Designing an antibody against a YCII-related protein

The target is a YCII-related domain-containing protein from Bacteroidota.

Target sequence: MKRLKLIWDFHGPDAQKTAEHHEIHLKQFIEREKLPLNVTGAEQISDVHSTAFLVVYEDGMIAVRDALKPHRGEWYEG

Starting antibody Fv, numbered sequentially along each chain: VH: EVQLVESGGGLVQPGGSLRLSCAASGYTFSYYAMNWVRQAPGKGLEWMGWIQAKPDRTIYADSVKGRFTFSLDTSKSTAYLQMNSLRAEDTAVYYCARLNYKENTFYWGQGTLVTVSS VL: DIQMTQSPSSLSASVGDRVTITCKASQNIIFDLAWYQQKPGKAPKALIYSADYLASGVPYRFSGSGSGTDFTLTISSLQPEDFATYYCQQSGGELWTFGQGTKVEIK

All structures and outcomes here are computed predictions that have not been tested by experiment.

The first variant changes heavy-chain lysine 54 to arginine and light-chain aspartate 52 to histidine, and it is predicted to bind better. Arg54 keeps the lysine's contact with target Val48 and adds a salt bridge to target Asp47. His52 gives up a salt bridge to target Arg65 and only grazes that helix. The new ion pair may outweigh the lost one, although neither replacement is tested alone. Both enter the working design, on which further variants are built.

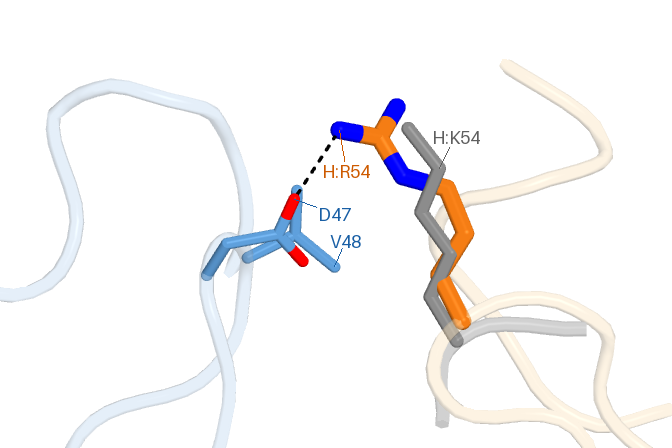
Heavy-chain lysine 54 to arginine, with the old side chain in gray, the new one in orange, and target Asp47 and Val48 in blue. The close-ups each come from a single predicted structure, whose polar contacts are dashed; the discussion ignores those that don't recur across predictions.

Changing heavy-chain tyrosine 31 to leucine makes predicted binding far worse. Tyr31, in CDR-H1, lies against the target loop residues Gly12, Pro13 and Val48, and its backbone hydrogen bonds to target His11. Leucine loses both that bond and the Pro13 contact. A flat ring probably covers this glycine and proline surface better than a branched side chain does. Tyr31 stays.

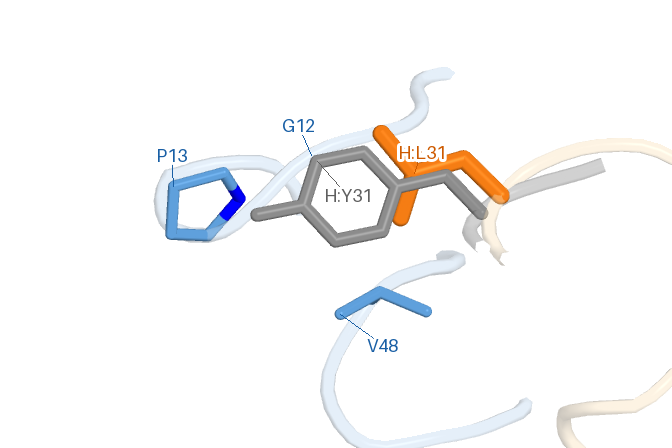
Heavy-chain tyrosine 31 to leucine, with target Gly12, Pro13 and Val48.

With light-chain phenylalanine 31 changed to tyrosine, the antibody is predicted to bind far worse. Phe31, in CDR-L1, sits among target Leu6, Met61, Arg65, Arg72 and Gly73. Tyrosine keeps most of these neighbors, but both it and light-chain Asp32 stop packing against Gly73. The added hydroxyl may be hard to accommodate in this partly hydrophobic site, and the working design keeps phenylalanine.

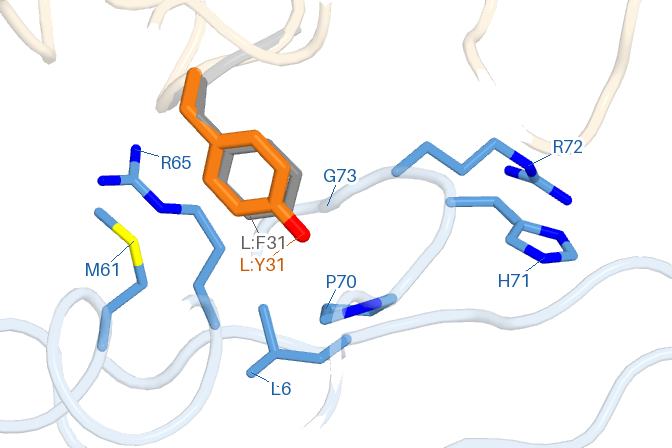
Light-chain phenylalanine 31 to tyrosine, with target Leu6, Met61, Arg65 and Pro70 through Gly73.

The next variant combines heavy-chain asparagine 104 to glutamine with light-chain histidine 52 to aspartate, and predicted binding is about the same. In CDR-H3, Gln104 trades a hydrogen bond to the backbone of target His71 for contact with target Arg72. Asp52 restores the salt bridge to target Arg65. The effects may cancel, or both may be small. Neither replacement is kept.

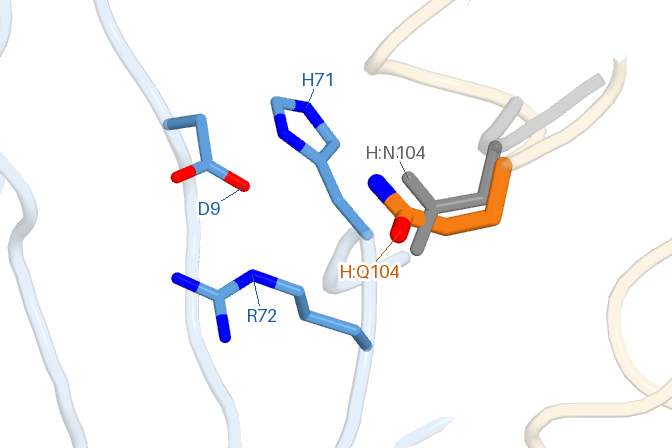
Heavy-chain asparagine 104 to glutamine, with target Asp9, His71 and Arg72.

Heavy-chain tyrosine 32 to phenylalanine, together with light-chain aspartate 32 to leucine, gives a variant predicted to bind far worse. The heavy-chain ring still rests on target His11. Leucine, however, cannot make the aspartate's hydrogen bond to the backbone of target Gly73, and light-chain Ile30 and Phe31 lose contacts along the same strand. This suggests that the bond positions CDR-L1, although the missing tyrosine hydroxyl could also matter. Both replacements are dropped.

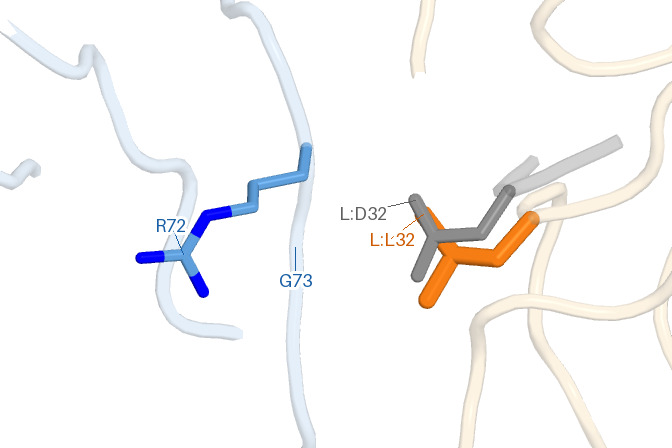
Light-chain aspartate 32 to leucine, with target Arg72 and Gly73.

Changing light-chain aspartate 32 to asparagine improves predicted binding. Asn32 preserves the hydrogen bond to the backbone of target Gly73, while its packing against target Arg72 and Gly73 falls away, so the contacts alone do not explain the gain. One possibility is that a neutral amide costs less to remove from water than a carboxylate does. Asn32 joins the working design.

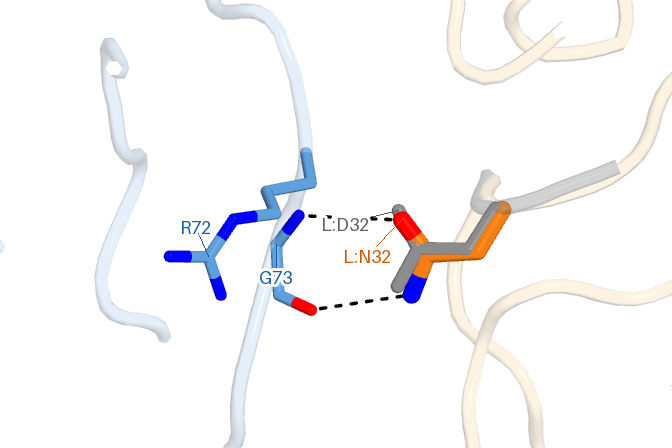
Light-chain aspartate 32 to asparagine, with target Arg72 and Gly73.

In CDR-L2, light-chain serine 50 to aspartate and tyrosine 53 to glycine together worsen predicted binding. The backbone hydrogen bond from Ser50 to target Arg65 disappears, and glycine has no side chain to replace the tyrosine's hydrogen bond to target Asp66 or its contact with target Lys69. Heavy-chain Lys102 and Asn104 also lose their hold on target His71. Any of these losses could contribute, and the pair is set aside.

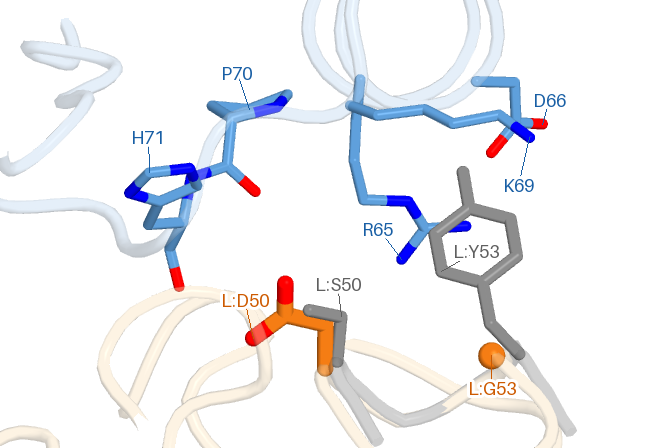
Light-chain serine 50 to aspartate and tyrosine 53 to glycine, with target Arg65, Asp66, Lys69, Pro70 and His71.

A variant with heavy-chain tyrosine 31 to isoleucine and lysine 102 to aspartate is predicted to bind worse. Ile31 touches target His11 and Val48 but leaves Gly12 and Pro13, while Asp102 only brushes target His71, where the lysine rested. Heavy-chain Tyr101 also loses contact with target Asp9. The result fits a need for a ring at position 31 without isolating it. The working design is unchanged.

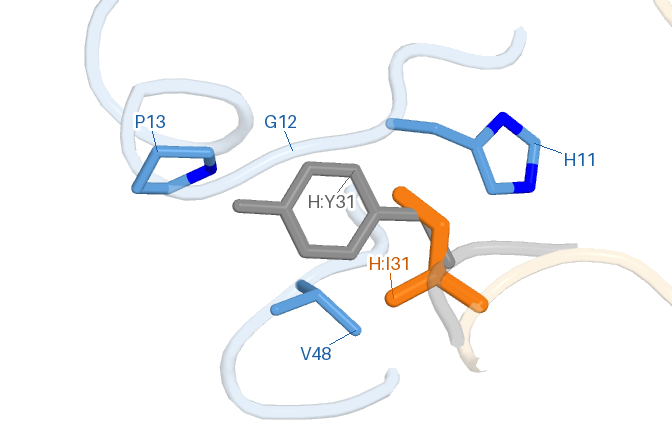
Heavy-chain tyrosine 31 to isoleucine, with target His11, Gly12, Pro13 and Val48.

When heavy-chain tyrosine 31 goes to threonine and tyrosine 32 to leucine, predicted binding is far worse. Thr31 leaves target Gly12, Pro13 and Val48 and scarcely reaches His11, while Leu32 makes no lasting contact. New light-chain interactions, including a hydrogen bond from Asn28 to target Glu58, apparently cannot make up for removing both rings. The tyrosines are retained.

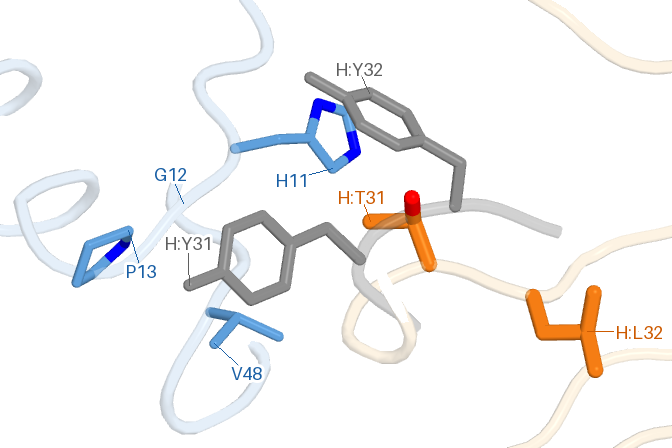
Heavy-chain tyrosine 31 to threonine and tyrosine 32 to leucine, with target His11, Gly12, Pro13 and Val48.

Pairing heavy-chain tyrosine 101 to phenylalanine with light-chain isoleucine 30 to threonine yields a variant predicted to bind far worse. In the working design, Tyr101 lies against target Asp9 and His11, and Ile30 against target Leu4, Met61, Gly73, Glu74 and Trp75. The variant cannot be placed reliably on the target, so its contacts are unknown. A small polar threonine may suit that largely hydrophobic patch poorly, but either replacement could be responsible. Neither is adopted.

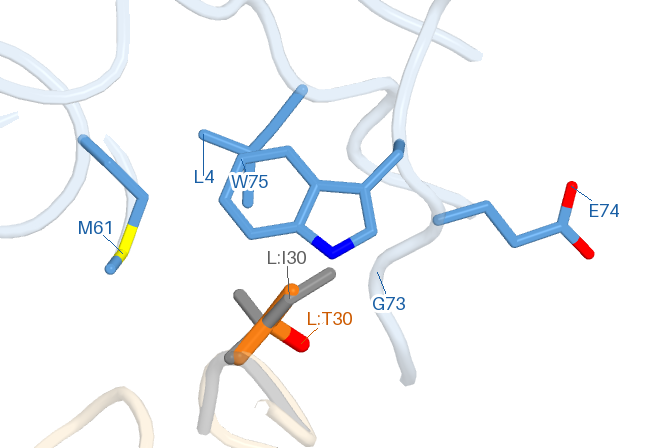
Light-chain isoleucine 30 to threonine, with target Leu4, Met61, Gly73, Glu74 and Trp75.

Heavy-chain asparagine 104 to glutamate, combined with light-chain phenylalanine 31 to tyrosine, also makes predicted binding far worse. Glu104 contacts target Arg72 but loses the hydrogen bond to the backbone of target His71. Light-chain Tyr31 now bonds to the Arg72 backbone, yet again loses target Gly73. Since this tyrosine does so poorly alone, it plausibly accounts for much of the decline. The variant is discarded.

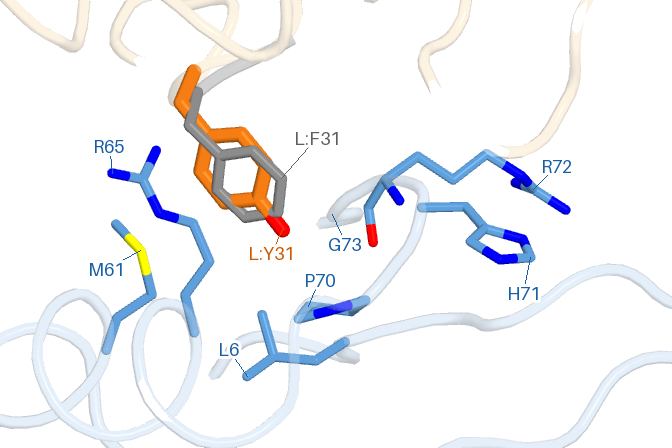
Light-chain phenylalanine 31 to tyrosine, with target Leu6, Met61, Arg65 and Pro70 through Gly73.

With heavy-chain alanine 33 to proline and light-chain tryptophan 96 to tyrosine, the antibody is predicted to bind better. Neither position makes steady contact with the target before or after, and heavy-chain Asn104 even loses its hydrogen bond to target His71, so the contacts offer no explanation. Proline might stiffen CDR-H1, or the smaller ring in CDR-L3 might let neighboring loops settle. Both replacements enter the working design.

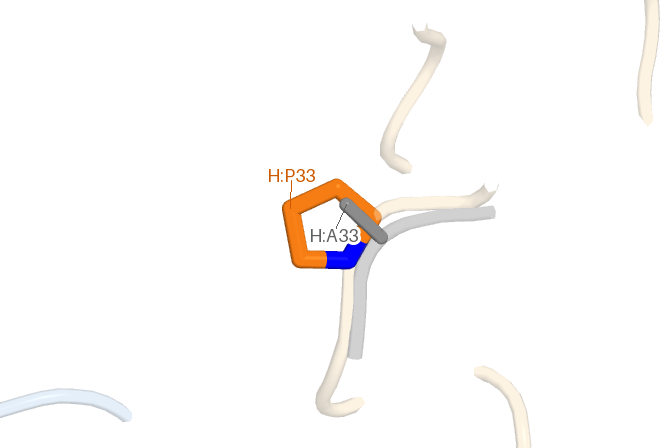
Heavy-chain alanine 33 to proline, with no target residue near enough to be drawn.

On its own, heavy-chain lysine 102 to aspartate leaves predicted binding essentially unchanged. Both residues only skim target His71, so charge here seems to matter little. This points toward isoleucine as the cause of the earlier decline with heavy-chain Ile31 and Asp102, although the working design has since changed. Lys102 remains.

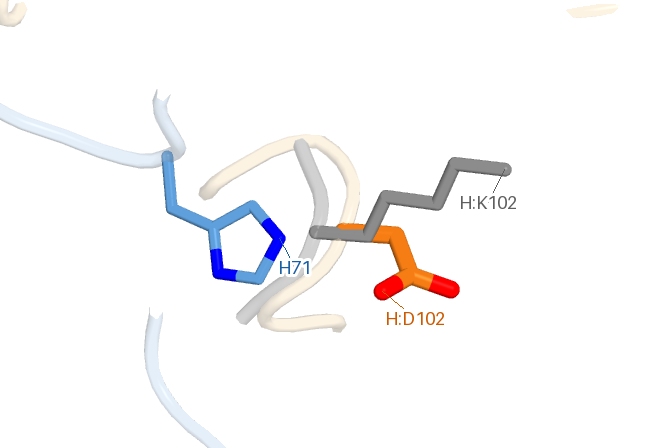
Heavy-chain lysine 102 to aspartate, with target His71.

A variant carrying heavy-chain tyrosine 32 to aspartate and light-chain isoleucine 30 to phenylalanine is predicted to bind far worse. The aspartate hardly reaches target His11, against which the tyrosine lay. Phe30 keeps most of the isoleucine's neighbors but loses target Met61, perhaps because a rigid ring fits the patch less closely. The two effects cannot be separated, and neither replacement is kept.

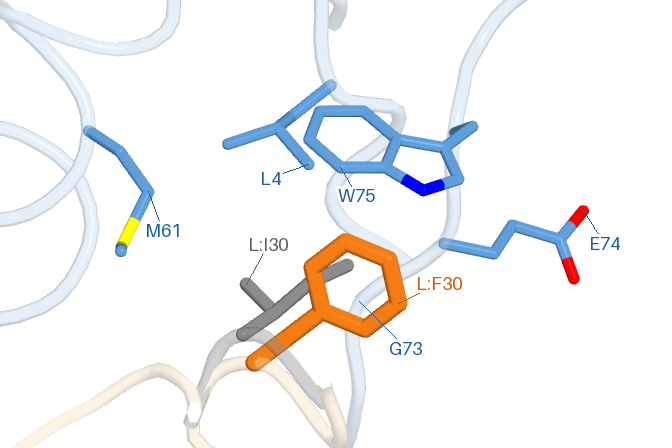
Light-chain isoleucine 30 to phenylalanine, with target Leu4, Met61, Gly73, Glu74 and Trp75.

Changing heavy-chain tyrosine 31 to phenylalanine makes no clear difference to predicted binding. Phenylalanine covers target Gly12, Pro13 and Val48 just as tyrosine does, which suggests that the ring matters and the hydroxyl is dispensable. The working design keeps tyrosine.

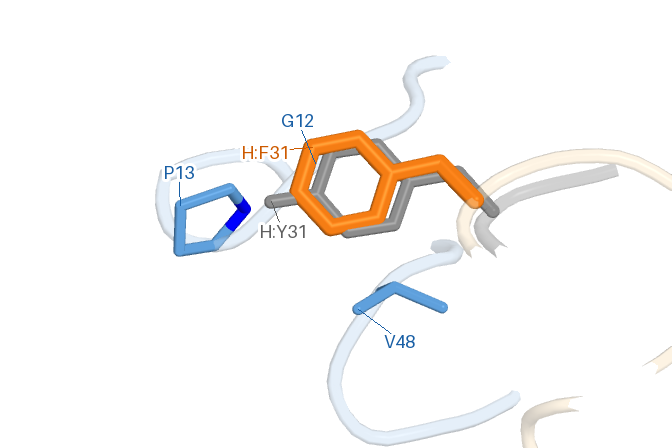
Heavy-chain tyrosine 31 to phenylalanine, with target Gly12, Pro13 and Val48.

Heavy-chain tyrosine 31 to proline and arginine 54 to asparagine together leave predicted binding far worse. Pro31 touches target His11 and Val48 but abandons Gly12 and Pro13. The short, neutral Asn54 loses the salt bridge to target Asp47 and barely reaches Val48. Both losses may contribute, and the variant is not carried forward.

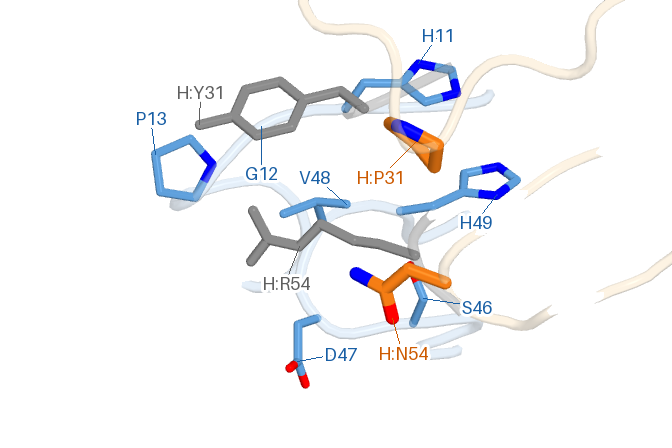
Heavy-chain tyrosine 31 to proline and arginine 54 to asparagine, with target His11 through Pro13 and Ser46 through His49.

The best design overall carries heavy-chain Pro33 and Arg54 with light-chain Asn32, His52 and Tyr96. It is predicted to bind far better than the starting antibody, and its interface is modelled with confidence.

Final sequences: VH: EVQLVESGGGLVQPGGSLRLSCAASGYTFSYYPMNWVRQAPGKGLEWMGWIQARPDRTIYADSVKGRFTFSLDTSKSTAYLQMNSLRAEDTAVYYCARLNYKENTFYWGQGTLVTVSS VL: DIQMTQSPSSLSASVGDRVTITCKASQNIIFNLAWYQQKPGKAPKALIYSAHYLASGVPYRFSGSGSGTDFTLTISSLQPEDFATYYCQQSGGELYTFGQGTKVEIK

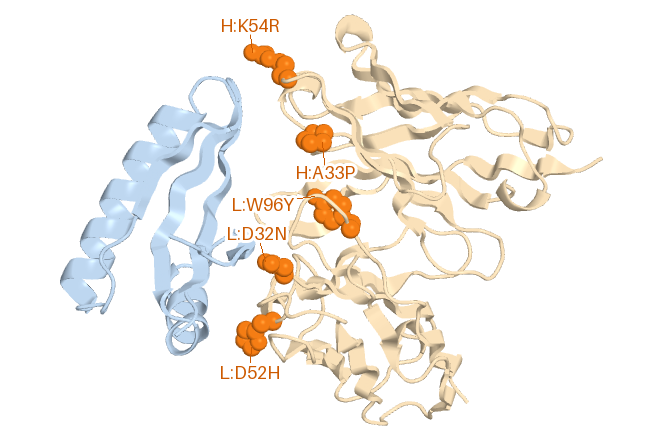
The final complex, with the target in pale blue, the antibody in pale orange, and side chains that differ from the start as orange spheres.

On the heavy chain, the predictions favor an aromatic ring at position 31, either tyrosine or phenylalanine, over target Gly12, Pro13 and Val48. They also favor keeping Tyr32 and Tyr101 against target His11, and Arg54 within reach of target Asp47, although the evidence for these comes from paired replacements.

On the light chain, they favor Ile30 and Phe31 on the hydrophobic surface around target Leu4, Leu6 and Met61, with a neutral asparagine at position 32 to hydrogen bond to the backbone of target Gly73. Ser50 and Tyr53 are best kept beside target Arg65 and Asp66. Heavy-chain Pro33 and light-chain Tyr96 help as a pair without steady target contact, while heavy-chain position 102 accepts either charge.

The predictions disfavor nonaromatic residues at heavy-chain position 31 and tyrosine at light-chain position 31. More tentatively, they argue against removing the ring at heavy-chain position 32, placing a polar or bulkier residue at light-chain position 30, or giving light-chain position 32 a side chain that cannot hydrogen bond.